User: The target is a DUF4417 domain-containing protein.

Target sequence: MILPMENTEKMIFPGVGKYGIPEIKPETDIRIDKLQWIPVNYALSAKDKATKGVHFYKDDYQFERFWNNPDKYIPLLQQFGAVCSPDFSLYSDMPLAVQLFMHYKKHWLAAYWQAHGIHVIPTLCWCGEQSYDWCFDGEPRNAIVSISSHGTQSDQYEAECFAKHCRKALEVLQPSGILWYGKCPAEFDWNVTKIKPFQYERRHYRE

Starting binder: GMRELIRASRRELERLFRLLQREGPTNRTITAVAMLFGFFYKNGYLRRTPSTNRQAEELLDLFNRVFRFIGR

Predicted structure:
């Protein structure tokens, strides 16, 4: 009987923090403002991939395949100028094991991609103040990161909660550049690179 | 079949937990725990349904205990 731990022998990464979270190596020199950022579900068909970056701000089901078959997609991702770490969802109302697994899975994949020469921009995630104990573990300091405000800006309470958590992330990580997805609140809207909405960009991806 | 794989995978998680308690966490054991979690998560064994509610709760509780131990 073959147990379901087959990825264990492929790559074991040194971890940081309480939960041994794999580290993402910092990217400081990538010109994120010079890349055309596309969603992961269009990565296969994209032309001129070296001029593009891939982001994962889509529903998890659209990129779960990268965890299920990590080797299959290495040749694809190697063609891009940069790739964000996958945005596996963190929900504050899920059990701790689910939250930690989502964070671990993101970091394991990012480390695996970096071991294969892929340039990775970390996607920052949190699920409330209680997650500060681990949600920044494995994220690089003084580096380029990606942040999303998607879904948080139409309700005042959620926007204020987002701002609190985002300030904490910036305090802890002090990024040198930020790739931003979603409506950027004014307090954060300085020296960020914004990802254009997909409906505006679909013509540009296929050409 | 799949029932045997689930039972063996649960026994393996329990074995890893005992190993962690004796020798402390290592990168290998943490990776193994994460891969077992991924197996159960992918295959829906951590979702609460009428037929799996007790098993899902017990397995999630076991994983929570394992991760809390790793993070001590």
């Amino acid at each position: 009987m073959i147990l379901p731990m087959e990825n264990t022998e492929k790559m074991i990464f040194p971890g940081v923090g309480k939960y041994g979270i794999p580290e993402i190596k910092p990217e400081t020199d990538i010109r994120i403002d010079k890349l055309q950022w596309i969603p992961v579900n269009y990565a296969l068909s994209a032309k001129d991939k070296a001029t593009k970056g891939v982001h994962f701000y889509k529903d998890d089901y659209q990129f779960e395949r990268f965890w299920n078959n990590p080797d299959k997609y290495i040749p694809l991702l190697q063609q891009f100028g940069a790739v964000c770490s996958p945005d596996f969802s963190l929900y504050s109302d899920m059990p701790l094991a689910v939250q930690l697994f989502m964070h671990y899975k993101k970091h394991w994949l990012a480390a695996y991609w970096q071991a294969h020469g892929i340039h990775v921009i970390p996607t920052l995630c949190w699920c409330g103040e209680q997650s500060y104990d681990w949600c920044f573990d494995g994220e690089p300091r003084n580096a380029i990161v990606s942040i999303s405000s998607h879904g948080t800006q139409s309700d005042q309470y959620e926007a204020e909660c987002f701002a609190k958590h985002c300030r904490k992330a910036l305090e802890v990580l002090q990024p040198s550049g930020i790739l931003w997805y979603g409506k950027c609140p004014a307090e954060f809207d300085w020296n960020v690179t914004k990802i254009k909405p997909f409906q505006y960009e679909r013509r540009h991806y296929r050409e | 079949g799949m029932r045997e794989l689930i039972r063996a995978s649960r026994r393996e998680l329990e074995r890893l937990f005992r190993l962690l308690q004796r020798e402390g966490p290592t990168n290998r054991t943490i990776t193994a725990v994460a891969m077992l979690f991924g197996f159960f998560y992918k295959n829906g064994y951590l979702r609460r349904t009428p037929s799996t509610n007790r098993q899902a709760e017990e397995l999630l509780d076991l994983f929570n205990r394992v991760f809390r131990f790793i993070g001590r």

None of these binders has been made or assayed, so all structures and effects on binding are predictions. What does the first step, p.Glu12Asn in the binder, do?

Model: Computed binding goes down. Glu12, in helix 1, rests against target Leu3, whereas the asparagine variant cannot be placed reliably on the target. The shorter side chain may fall short of that leucine. The starting binder remains the current lead.

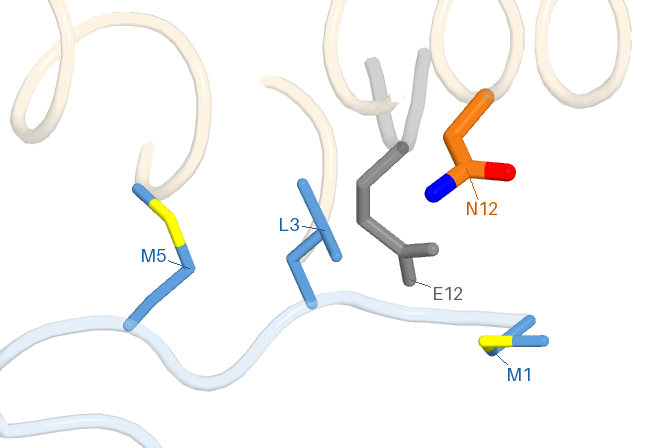
The p.Glu12Asn site, with the old side chain in gray, the new one in orange, and target Met1, Leu3 and Met5 in blue. In every panel, a dashed line is a polar contact in that particular model; the text goes by what most predictions agree on, which may be fewer bonds.

User: What about p.Asn64Phe?

Model: It is expected to reduce affinity. Asn64, in helix 3, hydrogen-bonds to the backbone of target Ala97. A phenyl ring cannot make that bond, which may be why the variant has no dependable binding pose.

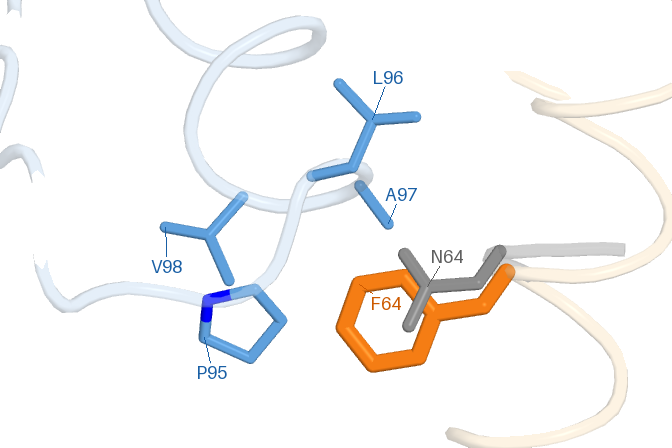
The p.Asn64Phe variant laid onto the earlier pose, beside target Pro95, Leu96, Ala97 and Val98.

User: And p.Thr31Ile, in helix 2?

Model: This comes out behind in the prediction. Thr31 touches target Thr8 and hydrogen-bonds to target Tyr104. Isoleucine is also beta-branched, but it is larger and lacks the hydroxyl. Either difference could matter, though the new pose is too uncertain to tell.

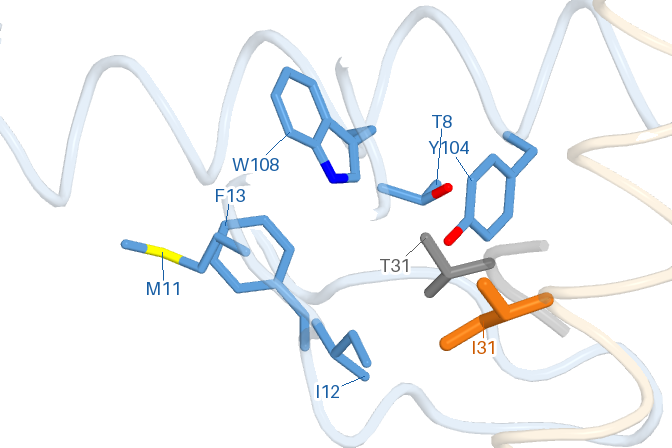
The p.Thr31Ile site among target Thr8, Ile12, Tyr104 and Trp108.

User: How does p.Arg28Phe fare?

Model: Predicted affinity is about the same. Both side chains lie against target Ile12 from helix 2, suggesting that a ring can stand in for arginine's hydrocarbon stem. Elsewhere, binder Glu12 loses contact with target Leu3, and binder Met35 with target Met5. The mutation is not kept.

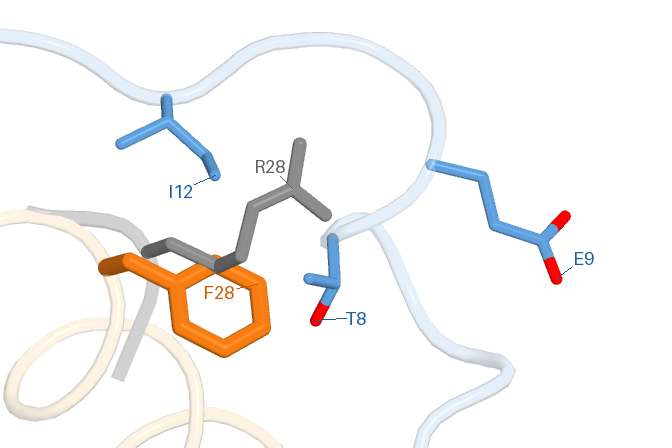
The p.Arg28Phe site beside target Thr8, Glu9 and Ile12.

User: What happens with p.Leu5Glu?

Model: It comes out roughly level in the prediction and is also left out. Leu5, in helix 1, meets target Met1, Leu3 and Pro4, while glutamate makes no lasting contact. Those hydrophobic contacts therefore seem to contribute little.

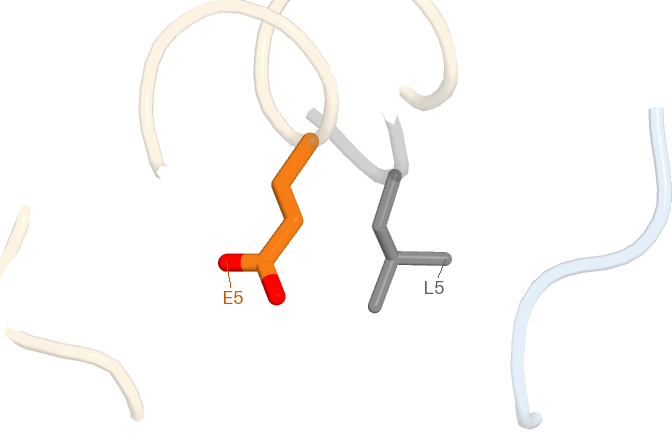
The p.Leu5Glu site, with the old binder laid onto the new pose.

User: What does p.Gly38Ile do?

Model: It is expected to reduce affinity. Gly38, in helix 2, only grazes target Phe101, and with isoleucine there is no reliable pose. A branched side chain may crowd a spot where glycine lets the helix come close.

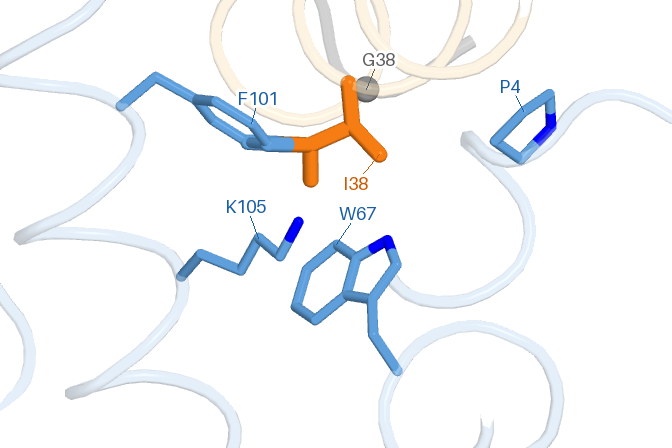
The p.Gly38Ile site with target Pro4, Trp67, Phe101 and Lys105.

User: And p.Phe63Trp?

Model: Computed binding holds about steady. Either ring, on helix 3, just brushes target Ala97, so the extra aromatic surface apparently goes unused. Binder Glu12 also loses its contact with target Leu3. The starting binder is still the current lead.

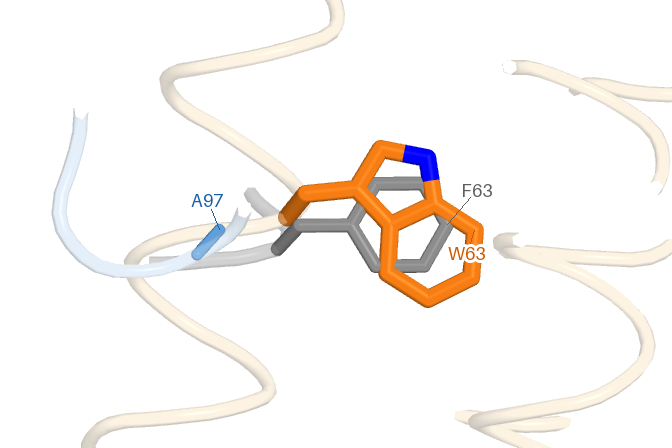
The p.Phe63Trp site next to target Ala97.

User: How does p.Met35Ser compare?

Model: It comes out far ahead in the prediction and becomes the current lead. Met35, in helix 2, lies against target Met5, Asn7, Trp67 and Trp108. Serine instead hydrogen-bonds to the backbone of target Glu6 and touches target Thr8. Meanwhile, binder Phe39 reaches target Leu3 and binder Asn64 adds a hydrogen bond to the backbone of target Leu96, although binder Leu36 loses target Met5. A small polar residue plausibly suits this target loop's backbone and lets the binder settle more snugly.

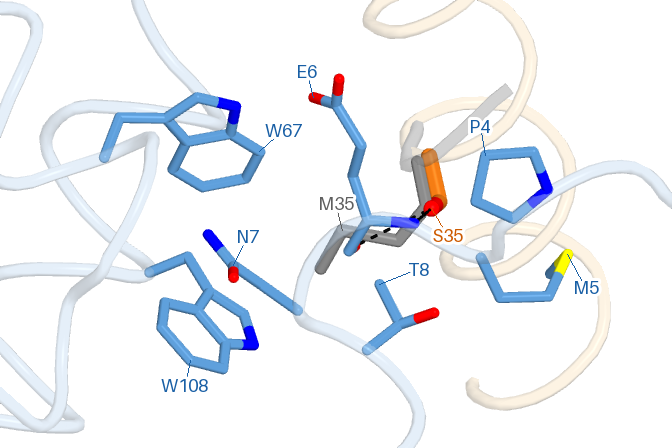
The p.Met35Ser site with target Met5, Glu6, Asn7, Thr8, Trp67 and Trp108.

User: With Ser35 in the binder, what does p.Lys42Val do?

Model: Computed binding goes down sharply. In the current lead, Lys42 reaches from helix 2 to hydrogen-bond with target Asn68. Valine has neither the length nor the amino group, a likely reason the variant finds no convincing pose.

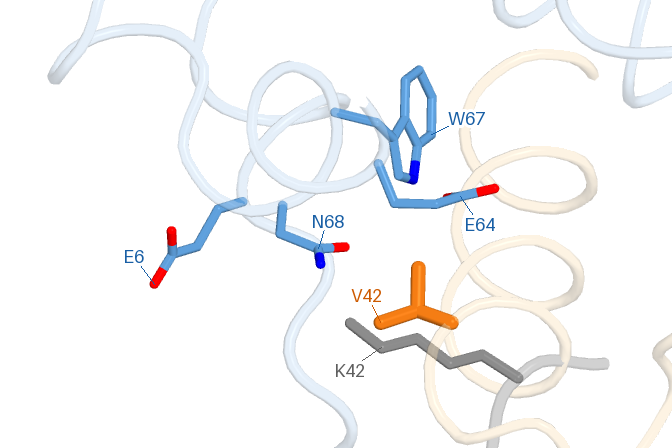
The p.Lys42Val site near target Glu6, Glu64, Trp67 and Asn68.

User: What about p.Leu60Gly?

Model: This step falls far behind in the prediction. Leu60, in helix 3, sits against target Pro95, and with glycine the binder's placement becomes uncertain. Removing the side chain takes away hydrophobic surface and may also loosen the helix.

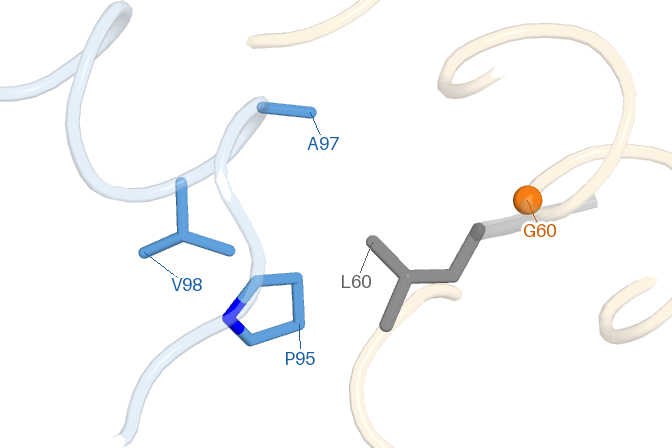
The p.Leu60Gly site facing target Pro95, Ala97 and Val98.

User: And p.Asn64Leu?

Model: It is expected to reduce affinity greatly. Binder Asn64 now hydrogen-bonds to the backbone of both target Leu96 and Ala97, while the leucine variant has no trustworthy pose. Leucine is much closer to asparagine in size than phenylalanine is, so the two results point to the missing amide more than to bulk.

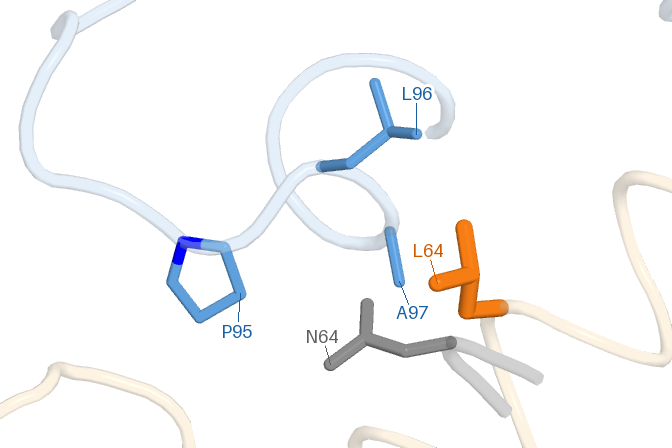
The p.Asn64Leu site beside target Pro95, Leu96 and Ala97.

User: What is the effect of p.Arg65Glu?

Model: Computed binding goes down steeply. Neither residue at this helix 3 position keeps in contact with the target. Binder Arg68 loses target Leu96 and binder Thr31 gains target Ile12, but these shifts do not clearly explain so large a drop. The charge reversal may act indirectly. The current lead still carries only p.Met35Ser.

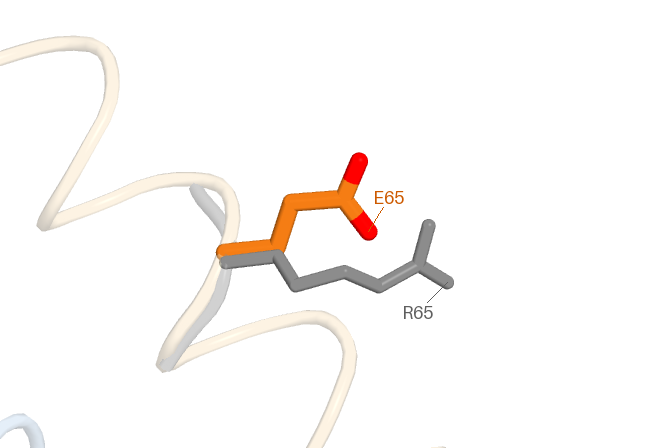
The old and new binder side chains of p.Arg65Glu.

User: How does p.Leu60Met fare?

Model: It is expected to enhance affinity, and it joins the current lead. Methionine keeps leucine's contact with target Pro95 and adds target Val98. Its longer, flexible side chain probably covers more of this hydrophobic patch, which also fits the predicted loss with glycine.

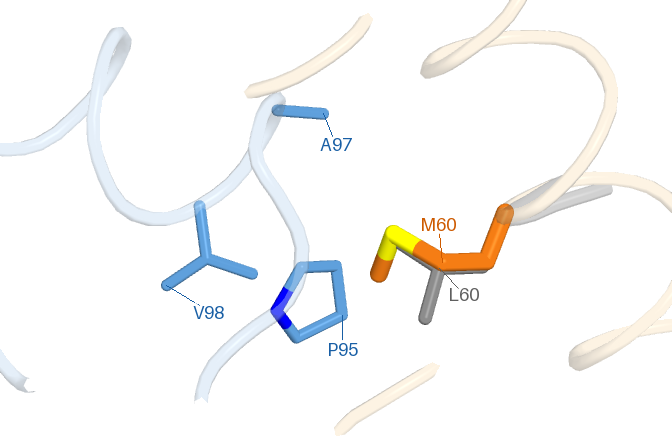
The p.Leu60Met site facing target Pro95, Ala97 and Val98.

User: What happens with p.Gly71Glu?

Model: It comes out far behind in the prediction and is dropped. Gly71, at the end of helix 3, hydrogen-bonds through its backbone to target Lys18. Although glutamate could in principle pair with lysine, the variant cannot be positioned with confidence. The original bond may need a backbone shape that glycine adopts more easily.

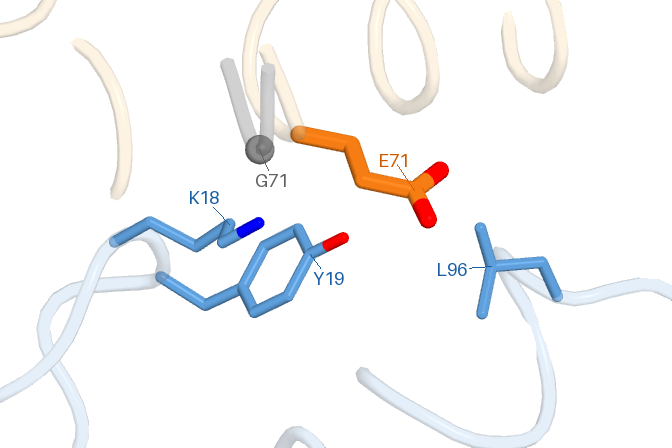
The p.Gly71Glu site near target Lys18, Tyr19 and Leu96.

User: And p.Ala34Tyr?

Model: Computed binding goes up, and the mutation is kept. Ala34, in helix 2, touches only target Tyr104. Tyrosine retains that contact, adds target Leu100 and Phe101, and hydrogen-bonds to the backbone of target Tyr19. Its ring seems to fill hydrophobic space while its hydroxyl finds a polar partner. Elsewhere, binder Ala8, Glu12 and Thr31 pick up target Met1, Leu3 and Ile12, respectively, and binder Ile30 loses target Tyr19.

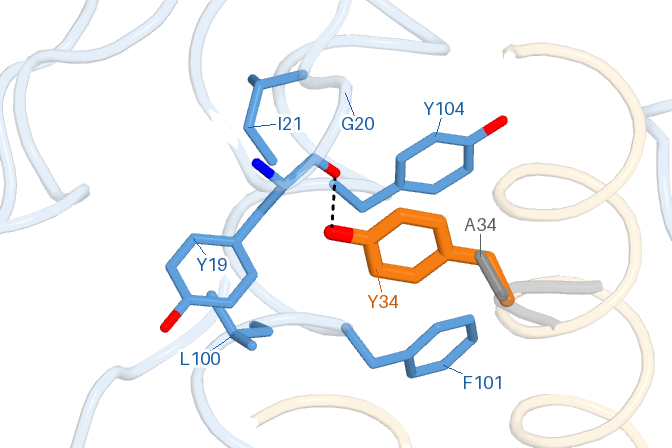
The p.Ala34Tyr site among target Tyr19, Leu100, Phe101 and Tyr104.

User: Which design ranks best overall?

Model: The one carrying p.Ala34Tyr/p.Met35Ser/p.Leu60Met. It comes out far ahead of the starting binder in the prediction, with a confidently modelled interface.

Its sequence: GMRELIRASRRELERLFRLLQREGPTNRTITAVYSLFGFFYKNGYLRRTPSTNRQAEELMDLFNRVFRFIGR

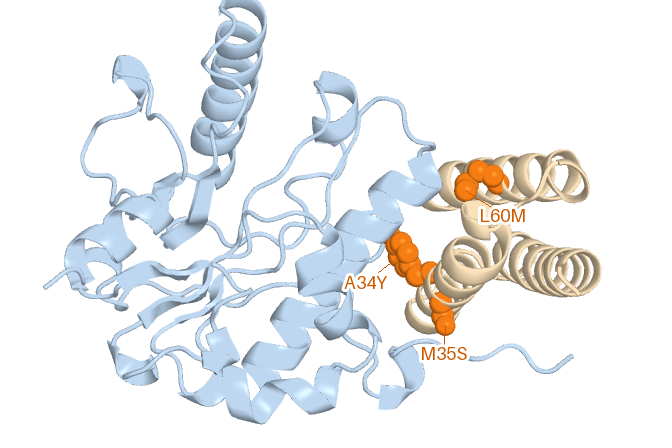
The whole final complex, with the target pale blue, the binder pale orange, and side chains that differ from the start as orange spheres.

User: What does this target want from a binder?

Model: The predictions favor an interface carried by binder helices 2 and 3, mixing hydrophobic contact with hydrogen bonds to the target's backbone. Binder Tyr34, Phe37, Tyr41, Met60 and Phe67 cover the largely nonpolar target stretch from Pro95 to Tyr104. Among these, a hydroxyl-bearing ring is favored at 34 and a long, flexible hydrophobic chain at 60, while the others are not varied.

For the binder's hydrogen bonds, the predictions favor a small serine at 35, asparagine at 64, lysine at 42 and glycine at 71. Threonine is preferred to isoleucine at 31, and glutamate to asparagine at 12. Binder positions 5, 28 and 63 each tolerate the one replacement tried.

They disfavor bulk at binder positions 35 and 38, nonpolar replacements at 31, 42 and 64, losing the side chain at 60, and glutamate at 65 or 71.